# Nanobody design review: plasmid maintenance system killer protein

The target is the bacterial plasmid maintenance system killer protein.

Target sequence: MEIEFADPDYDRLETDAGFTAGFSAPVVKAYRKRLQYIRAATDERDFYALKSLHFEKLKGDRDGEHSMRLNDQWRLILRLKKRSGGKLVVVVSIEDYH

Starting nanobody, numbered sequentially along the chain: QVQLVESGGGMVQPGGSLRLSCAASGFTLSDYRNSWVRRAPGKGPEWVSTIYRNPNYTSYADSVKGRFTISRDNAKNTLYLQMNSLKPEDTALYYCTARDRFGGRIGGGGYKYWGQGTQVTVSS

The predicted pose of the binder on its target:
Amino acid sequence: MEIEFADPDYDRLETDAGFTAGFSAPVVKAYRKRLQYIRAATDERDFYALKSLHFEKLKGDRDGEHSMRLNDQWRLILRLKKRSGGKLVVVVSIEDYH
Amino acid sequence: QVQLVESGGGMVQPGGSLRLSCAASGFTLSDYRNSWVRRAPGKGPEWVSTIYRNPNYTSYADSVKGRFTISRDNAKNTLYLQMNSLKPEDTALYYCTARDRFGGRIGGGGYKYWGQGTQVTVSS
């Protein structure tokens, strides 16, 4: 799936080896690996099918956003944006689940 | 000194329009995710709209989609909410908020700064 960034610093977090946004090296590595998985996916059904991702739609003040597991503490927050020929992923943030 | 100050609220008839403003001081508004949140009498906080660091990305609660427009003027360090086709159920205290872009909590504790609110009353 194609990826867009609601915040260009999350694009930088993928591509700039010196930029961590204050996250630990394991978290940044997990983030980059997860984006590679998203880029390789056909559509969001692949995310639901991989149970370890805990892919879910958020509620309340997060309505319209989805959560995908990075580790026990951190979640990748993303949106699904419609366009001709399917959906794309908009990366929003990395947030603390606990 | 960090401050968010909302203005532009008031009393309006159903079908009317209002434009809310939120002036930030002591910090750069676009360094955060900015949201409008409202609190109706006897209810808890309800998210209304969010604008991201890239202002081409915005989101709206289903209840306001198509009627409300969030925007930000970075030169004035000010957030706006244009509210059209107002309904009695839009009556609430409207708050401007800022949320961290990195590592904020998913739950209700994720909003770092809040304004004092501006009252919107929609009645005939």

All structures here are computed, and every verdict on binding is a prediction drawn from a modelled interface, not a measurement.

## 1. R99→Y and R101→D

With R99→Y and R101→D in the binder's CDR3, the modelled interface deteriorates sharply. R99 originally forms a salt bridge with target D61, and R101 with target D7 and D9. The candidate cannot be placed reliably, plausibly because it loses both positive charges and brings an acid toward an acidic patch.

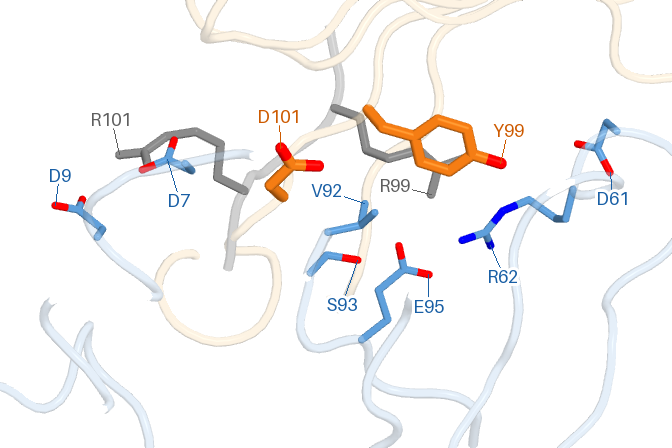
R99→Y and R101→D with target D7, D9 and D61; old side chains are gray, new ones orange and target residues blue. Dashes in these pictures mark polar contacts in a single prediction; the text goes by what most predictions agree on, which may be fewer bonds.

## 2. N54→D, Y57→F and I106→L

Combining N54→D, Y57→F and I106→L leaves the modelled interaction about as strong, and none is adopted. D54 keeps the backbone hydrogen bond to target A6, while F57 keeps its packing but loses a hydrogen bond to target E4. L106 loses contact with target R75 yet still lies against I77 and Y97, as suits a similar hydrophobic side chain.

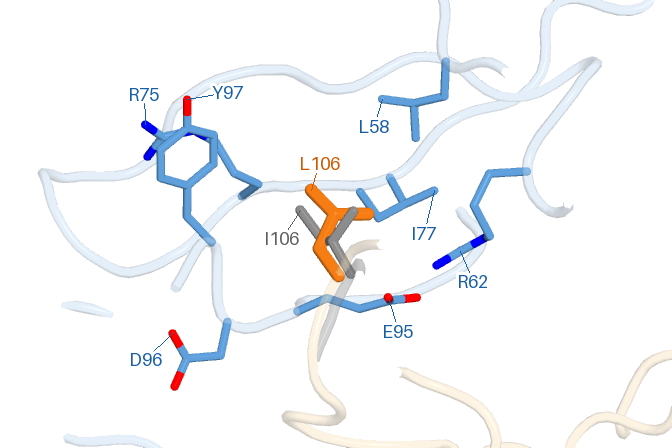
I106→L among target R75, I77, E95 and Y97.

## 3. S59→K, R101→H and R105→Q

The modelled interaction gets much weaker with S59→K, R101→H and R105→Q. S59 only grazes target R79, and R105 hydrogen-bonds to the backbone of target H98. Histidine, short and mostly neutral, probably cannot replace R101's salt bridges, although no dependable arrangement emerges to confirm this.

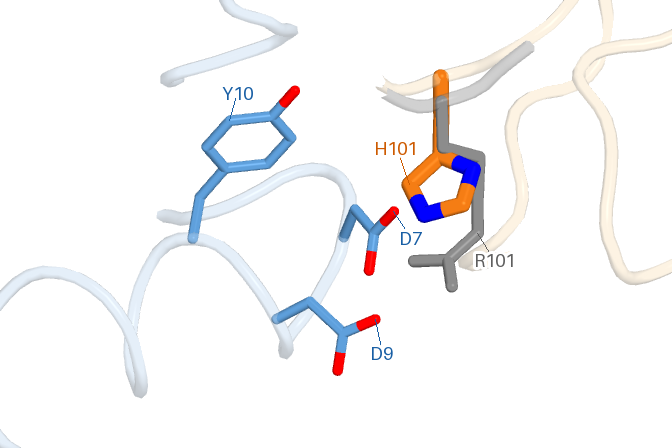
R101→H beside target D7, D9 and Y10.

## 4. R101→D and G104→R

Pairing R101→D with G104→R makes the modelled interaction far weaker. G104 normally bonds backbone to backbone with target D96; the new contacts are uncertain. An arginine nearby does not rescue the charge reversal at 101, and may itself crowd the loop.

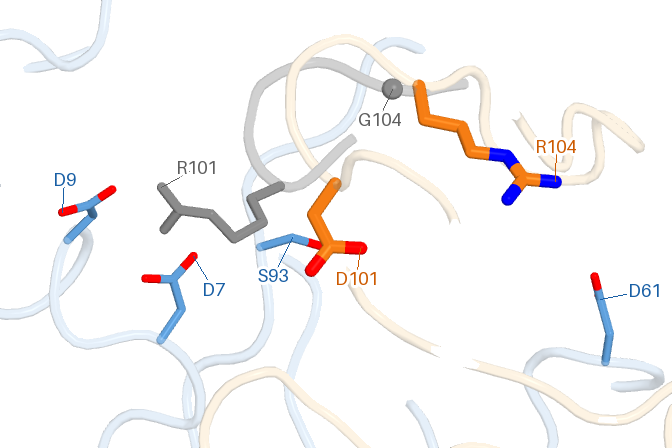
R101→D and G104→R with target D7, D9, D61 and S93.

## 5. N54→W and F102→I

After N54→W and F102→I, the modelled interface deteriorates greatly. W54 keeps its backbone bond and adds contact with target D7 and P8. I102 still meets target Y10, A21 and F23 but no longer D9, and binder I106 loses target E95. Isoleucine may fill this aromatic patch less well than phenylalanine, though the bulky tryptophan could also be responsible.

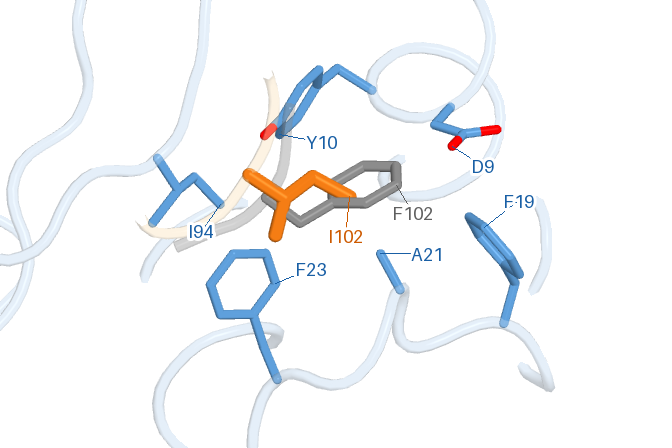
F102→I with target D9, Y10, A21 and F23.

## 6. N54→D and Y57→F

With just N54→D and Y57→F, the modelled interface holds about steady, and the starting sequence remains the working design. The backbone bond to target A6 and the ring's packing against target E4, F5, A6 and V90 survive, so the lost hydroxyl bond to E4 seems dispensable. Comparison with candidate 2 suggests that I106→L is roughly neutral.

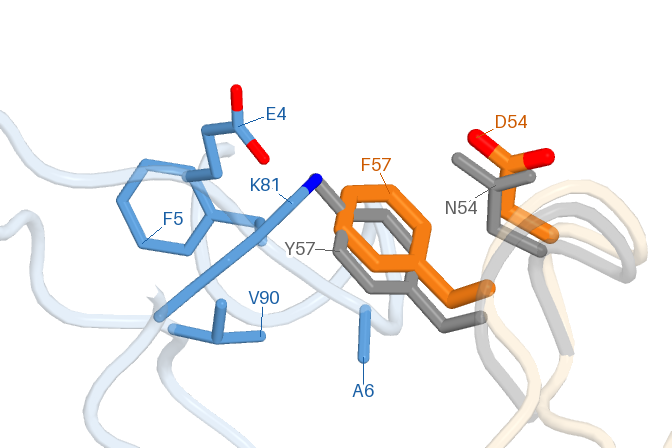
N54→D and Y57→F near target E4, F5, A6 and V90.

## 7. N34→M, N56→K and I106→L

N34→M, N56→K and I106→L make little difference to the modelled interaction and are set aside. Unlike the asparagine, K56 reaches target E4 to form a salt bridge, and binder R53 gains one with target D7. Position 34 has no lasting contact either way. Lost packing, between L106 and target E95 and D96 and between R101 and target D7, may offset the gains.

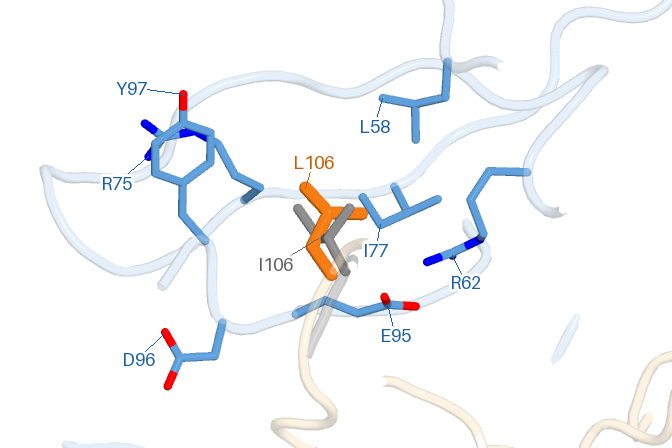
I106→L beside target R75, I77 and Y97.

## 8. Y52→W, R53→K and G103→W

The modelled interface deteriorates severely under Y52→W, R53→K and G103→W. In the working design, Y52 hydrogen-bonds to target E65, R53 rests against target D7, and G103 pairs with the backbone of target I94. The candidate has no reliable placement; perhaps these close contacts leave no room for tryptophans.

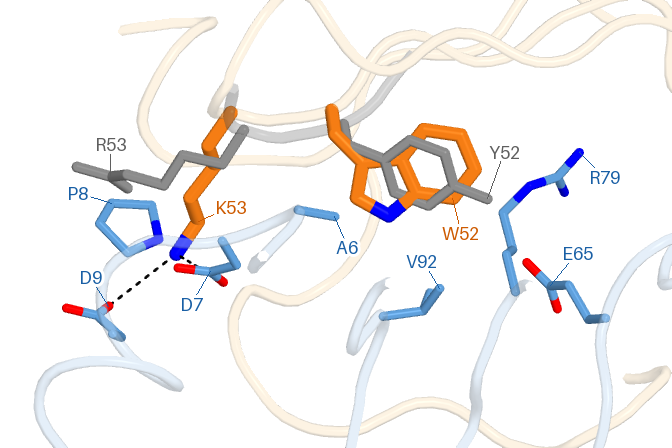
Y52→W and R53→K with target A6, D7, E65 and V92.

## 9. R101→H, G104→S and Y111→D

Together, R101→H, G104→S and Y111→D give a much weaker modelled interaction. Besides removing R101, the candidate puts an acid where Y111 lies against and hydrogen-bonds to target D61. Lost attraction and added repulsion are likely causes, but its own contacts cannot be trusted.

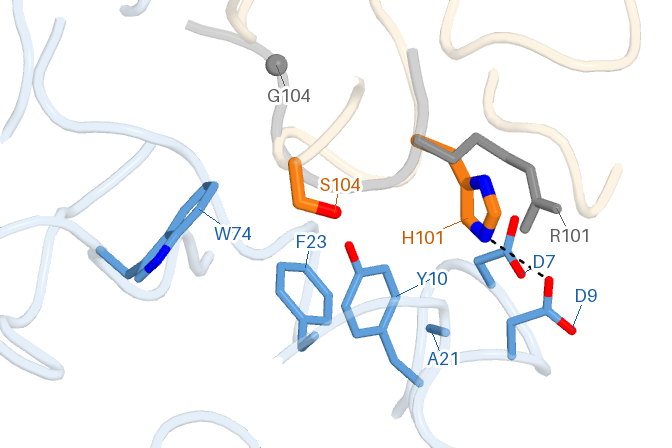
R101→H and G104→S with target D7, D9, Y10 and W74.

## 10. N56→R, D100→E and G108→D

With N56→R, D100→E and G108→D, the modelled interface improves, and all three enter the working design. None of the old residues touches the target consistently, nor do R56 and E100, while D108 sits near the like charge of target D61. Elsewhere, binder R53 gains a salt bridge to target D7 and binder N54 settles against target A6, but binder R99 loses its bridge to D61 and some packing disappears. These mixed contacts do not explain the gain.

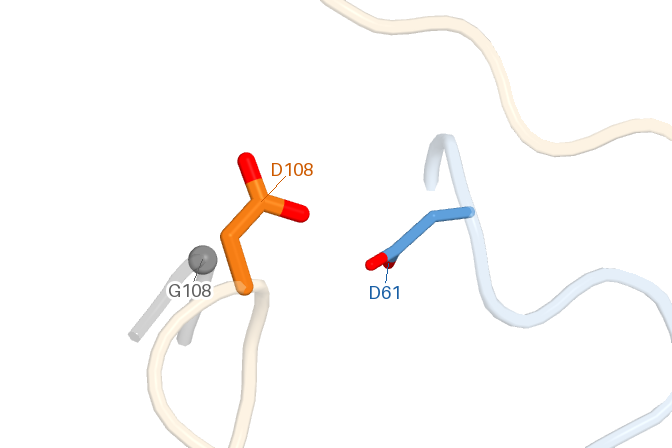
G108→D near target D61.

## 11. Y52→F, G103→Y and G107→P

Introducing Y52→F, G103→Y and G107→P weakens the modelled interaction greatly. F52 lacks the hydroxyl that bonds to target E65, and Y103 adds bulk where glycine pairs with target I94. Proline stiffens the loop where G107 brushes target R62. With the complex poorly defined, any of these could be the cause.

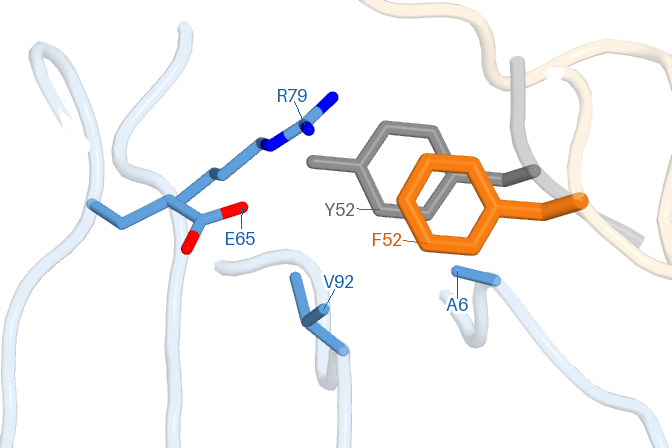
Y52→F among target A6, E65, R79 and V92.

## 12. I106→L, G109→F and G110→D

The modelled interaction gets stronger with I106→L, G109→F and G110→D, which are all carried forward. Neither glycine has a stable contact, whereas F109 lies against target D61 and makes a backbone hydrogen bond with it; D110 only skims it. Binder R99 trades a salt bridge to target E95 for one to D61, and binder Y111 regains its hydrogen bond there. L106 picks up target R75 and I77. Fuller engagement of D61 is a plausible reason, though no single change is isolated.

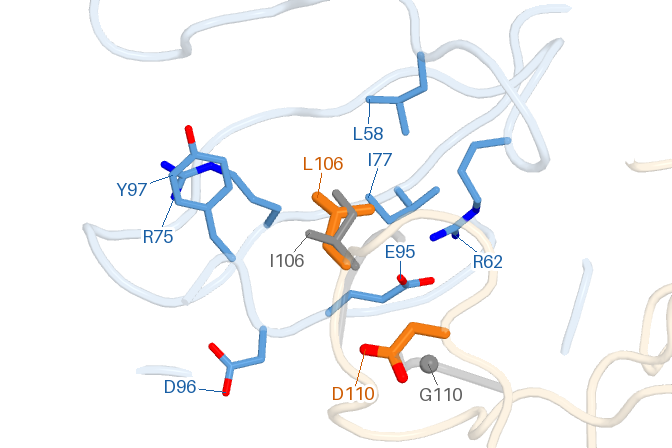
I106→L and G110→D with target R62, R75, I77 and Y97.

## 13. R33→H, R99→E and R101→K

R33→H, R99→E and R101→K cause a steep deterioration of the modelled interface. R33 normally pairs with target E65 and E95, R99 with target D61, and R101 with target D7 and D9. No convincing complex emerges, probably because these acids need the charge and reach of arginine.

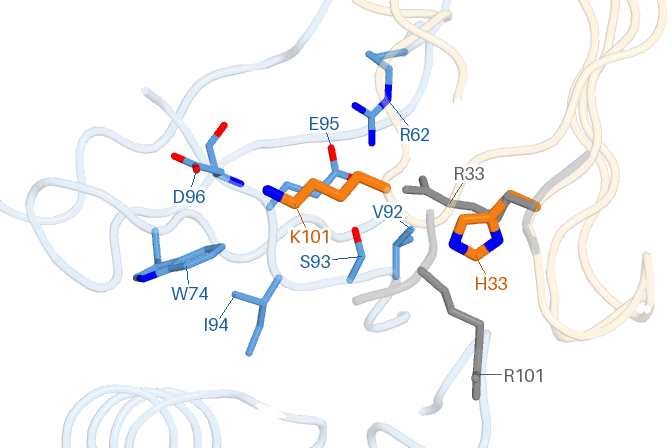
R33→H and R101→K, laid onto the earlier design's pose, with target R62, V92 and E95.

## 14. R99→E, G103→D and D110→K

A far weaker modelled interaction follows R99→E, G103→D and D110→K. E99 reverses the charge facing target D61, and D103 adds a side chain at the backbone pairing with target I94. The new geometry is uncertain, but a lysine at 110, on the fringe of D61, evidently does not compensate.

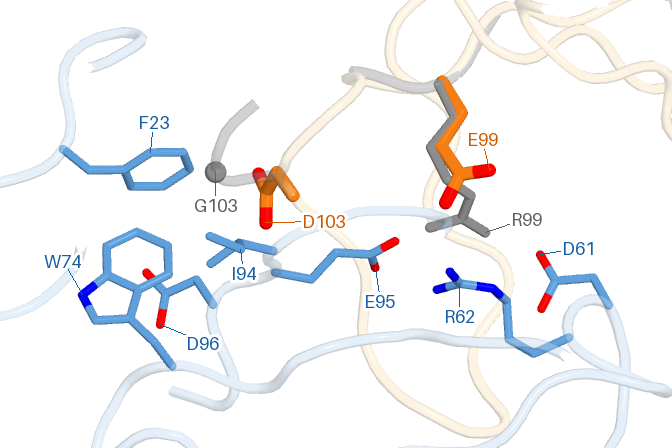
G103→D and R99→E, laid onto the earlier design's pose, with target D61, I94 and E95.

## 15. N34→M and G104→P

N34→M and G104→P improve the modelled interface, and both join the working design. P104 keeps the backbone bond to target D96 and adds packing against E95, while position 34 still makes no lasting contact. Proline may hold the loop in a suitable shape, although an indirect effect of M34 is possible. The gain comes despite binder R101 losing its bonds to target D7 and Y10, and binder R33 its contact with target V92.

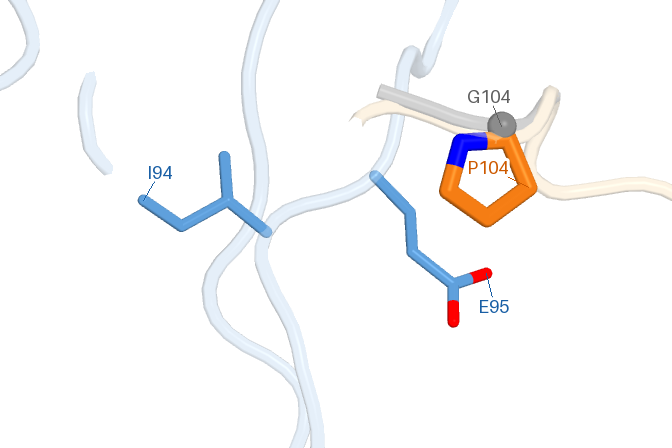
G104→P beside target I94 and E95.

## 16. R56→S and D110→P

With R56→S and D110→P, the modelled interaction gets much weaker. By now R56 forms a salt bridge with target E4, which serine cannot supply. P110, like the aspartate, only brushes the target, but may restrict CDR3 unfavorably. The two effects cannot be separated.

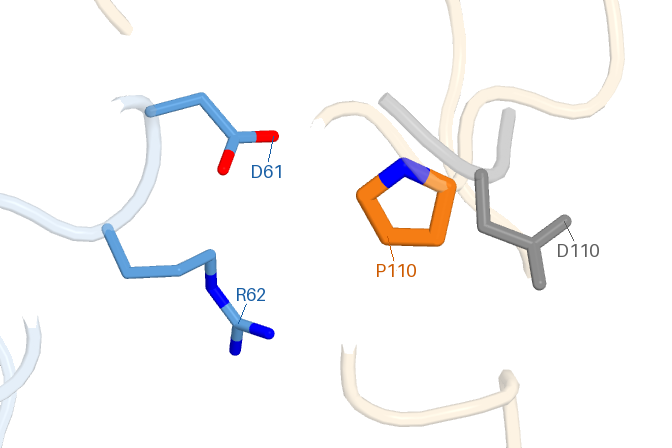
D110→P near target D61 and R62.

## 17. R53→K, Y57→Q and L106→S

The modelled interface deteriorates heavily after R53→K, Y57→Q and L106→S. K53 loses the salt bridges to target D7 and D9 and the backbone bond to A6. Q57 gains a hydrogen bond to target R79 but loses K81. S106 gives up all of leucine's steady contacts, and binder G103 no longer pairs with target I94, suggesting that a hydrophobic residue at 106 anchors the loop.

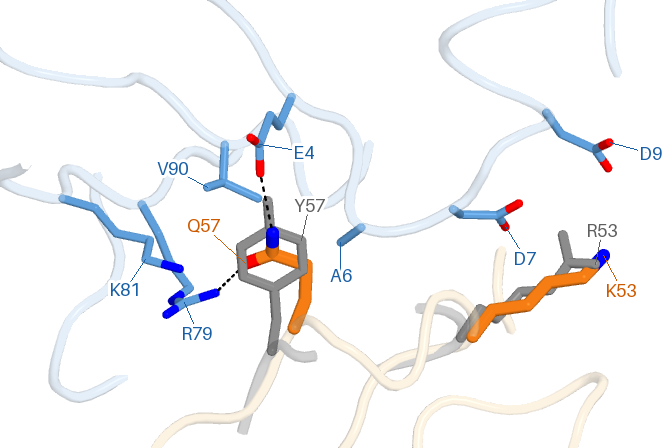
Y57→Q and R53→K with target E4, D7, D9 and R79.

## 18. R53→G and N54→P

R53→G with N54→P leaves the modelled interaction far weaker. Both original residues bond to the backbone of target A6, and R53 also bridges to target D7 and D9. Glycine removes that charge and proline removes a backbone hydrogen-bond donor, which may be why the candidate finds no reliable position.

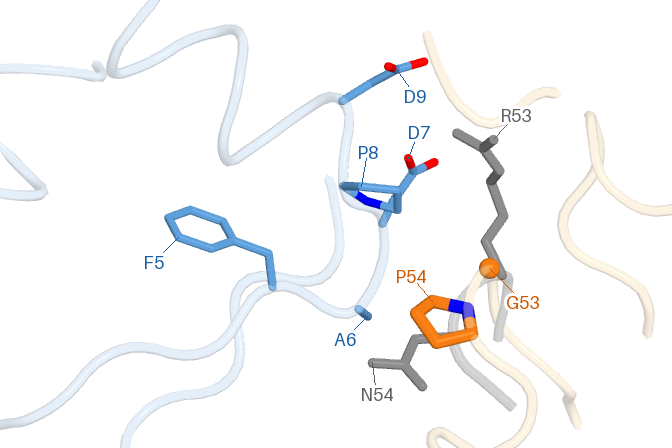
R53→G and N54→P beside target A6, D7, P8 and D9.

## What the predictions favor

The best design is candidate 15, whose modelled interaction is far stronger than the starting nanobody's. It carries N34→M, N56→R, D100→E, G104→P, I106→L, G108→D, G109→F and G110→D.

Final sequence: QVQLVESGGGMVQPGGSLRLSCAASGFTLSDYRMSWVRRAPGKGPEWVSTIYRNPRYTSYADSVKGRFTISRDNAKNTLYLQMNSLKPEDTALYYCTARERFGPRLGDFDYKYWGQGTQVTVSS

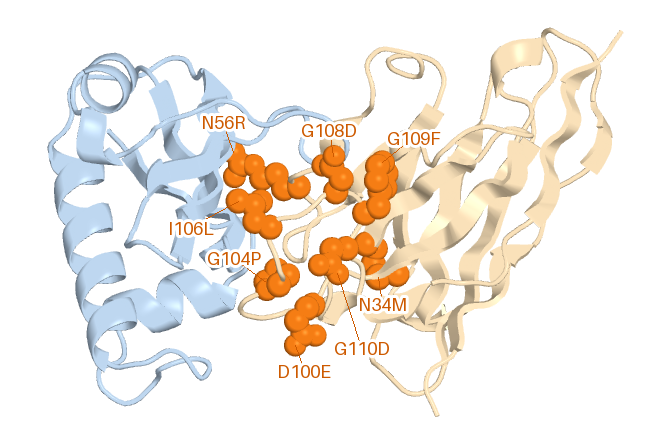
The final complex, with the target pale blue, the binder pale orange and side chains that differ from the start as orange spheres.

The predictions favor arginines facing the target's acids: binder R33 at target E65 and E95, R53 at D7 and D9, R56 at E4, R99 at D61, and R101 at D9. Every candidate that replaces one fares much worse, although always alongside other changes.

They also favor preserved backbone pairing, from binder 53 and 54 to target A6, from binder 103 to target I94, and from binder 104 and 106 to target D96. Position 103 appears to need glycine, whereas 104 accepts proline.

For packing, the models support binder Y52 near target E65 and V92, an aromatic ring at 57, binder F102 against target Y10, A21 and F23, and leucine or isoleucine at 106. Binder F109 and Y111 cover target D61. The changes to avoid, on this evidence, are acids at binder 99 or 101, any side chain at 103, a small polar residue at 106, and proline at 54 or 110.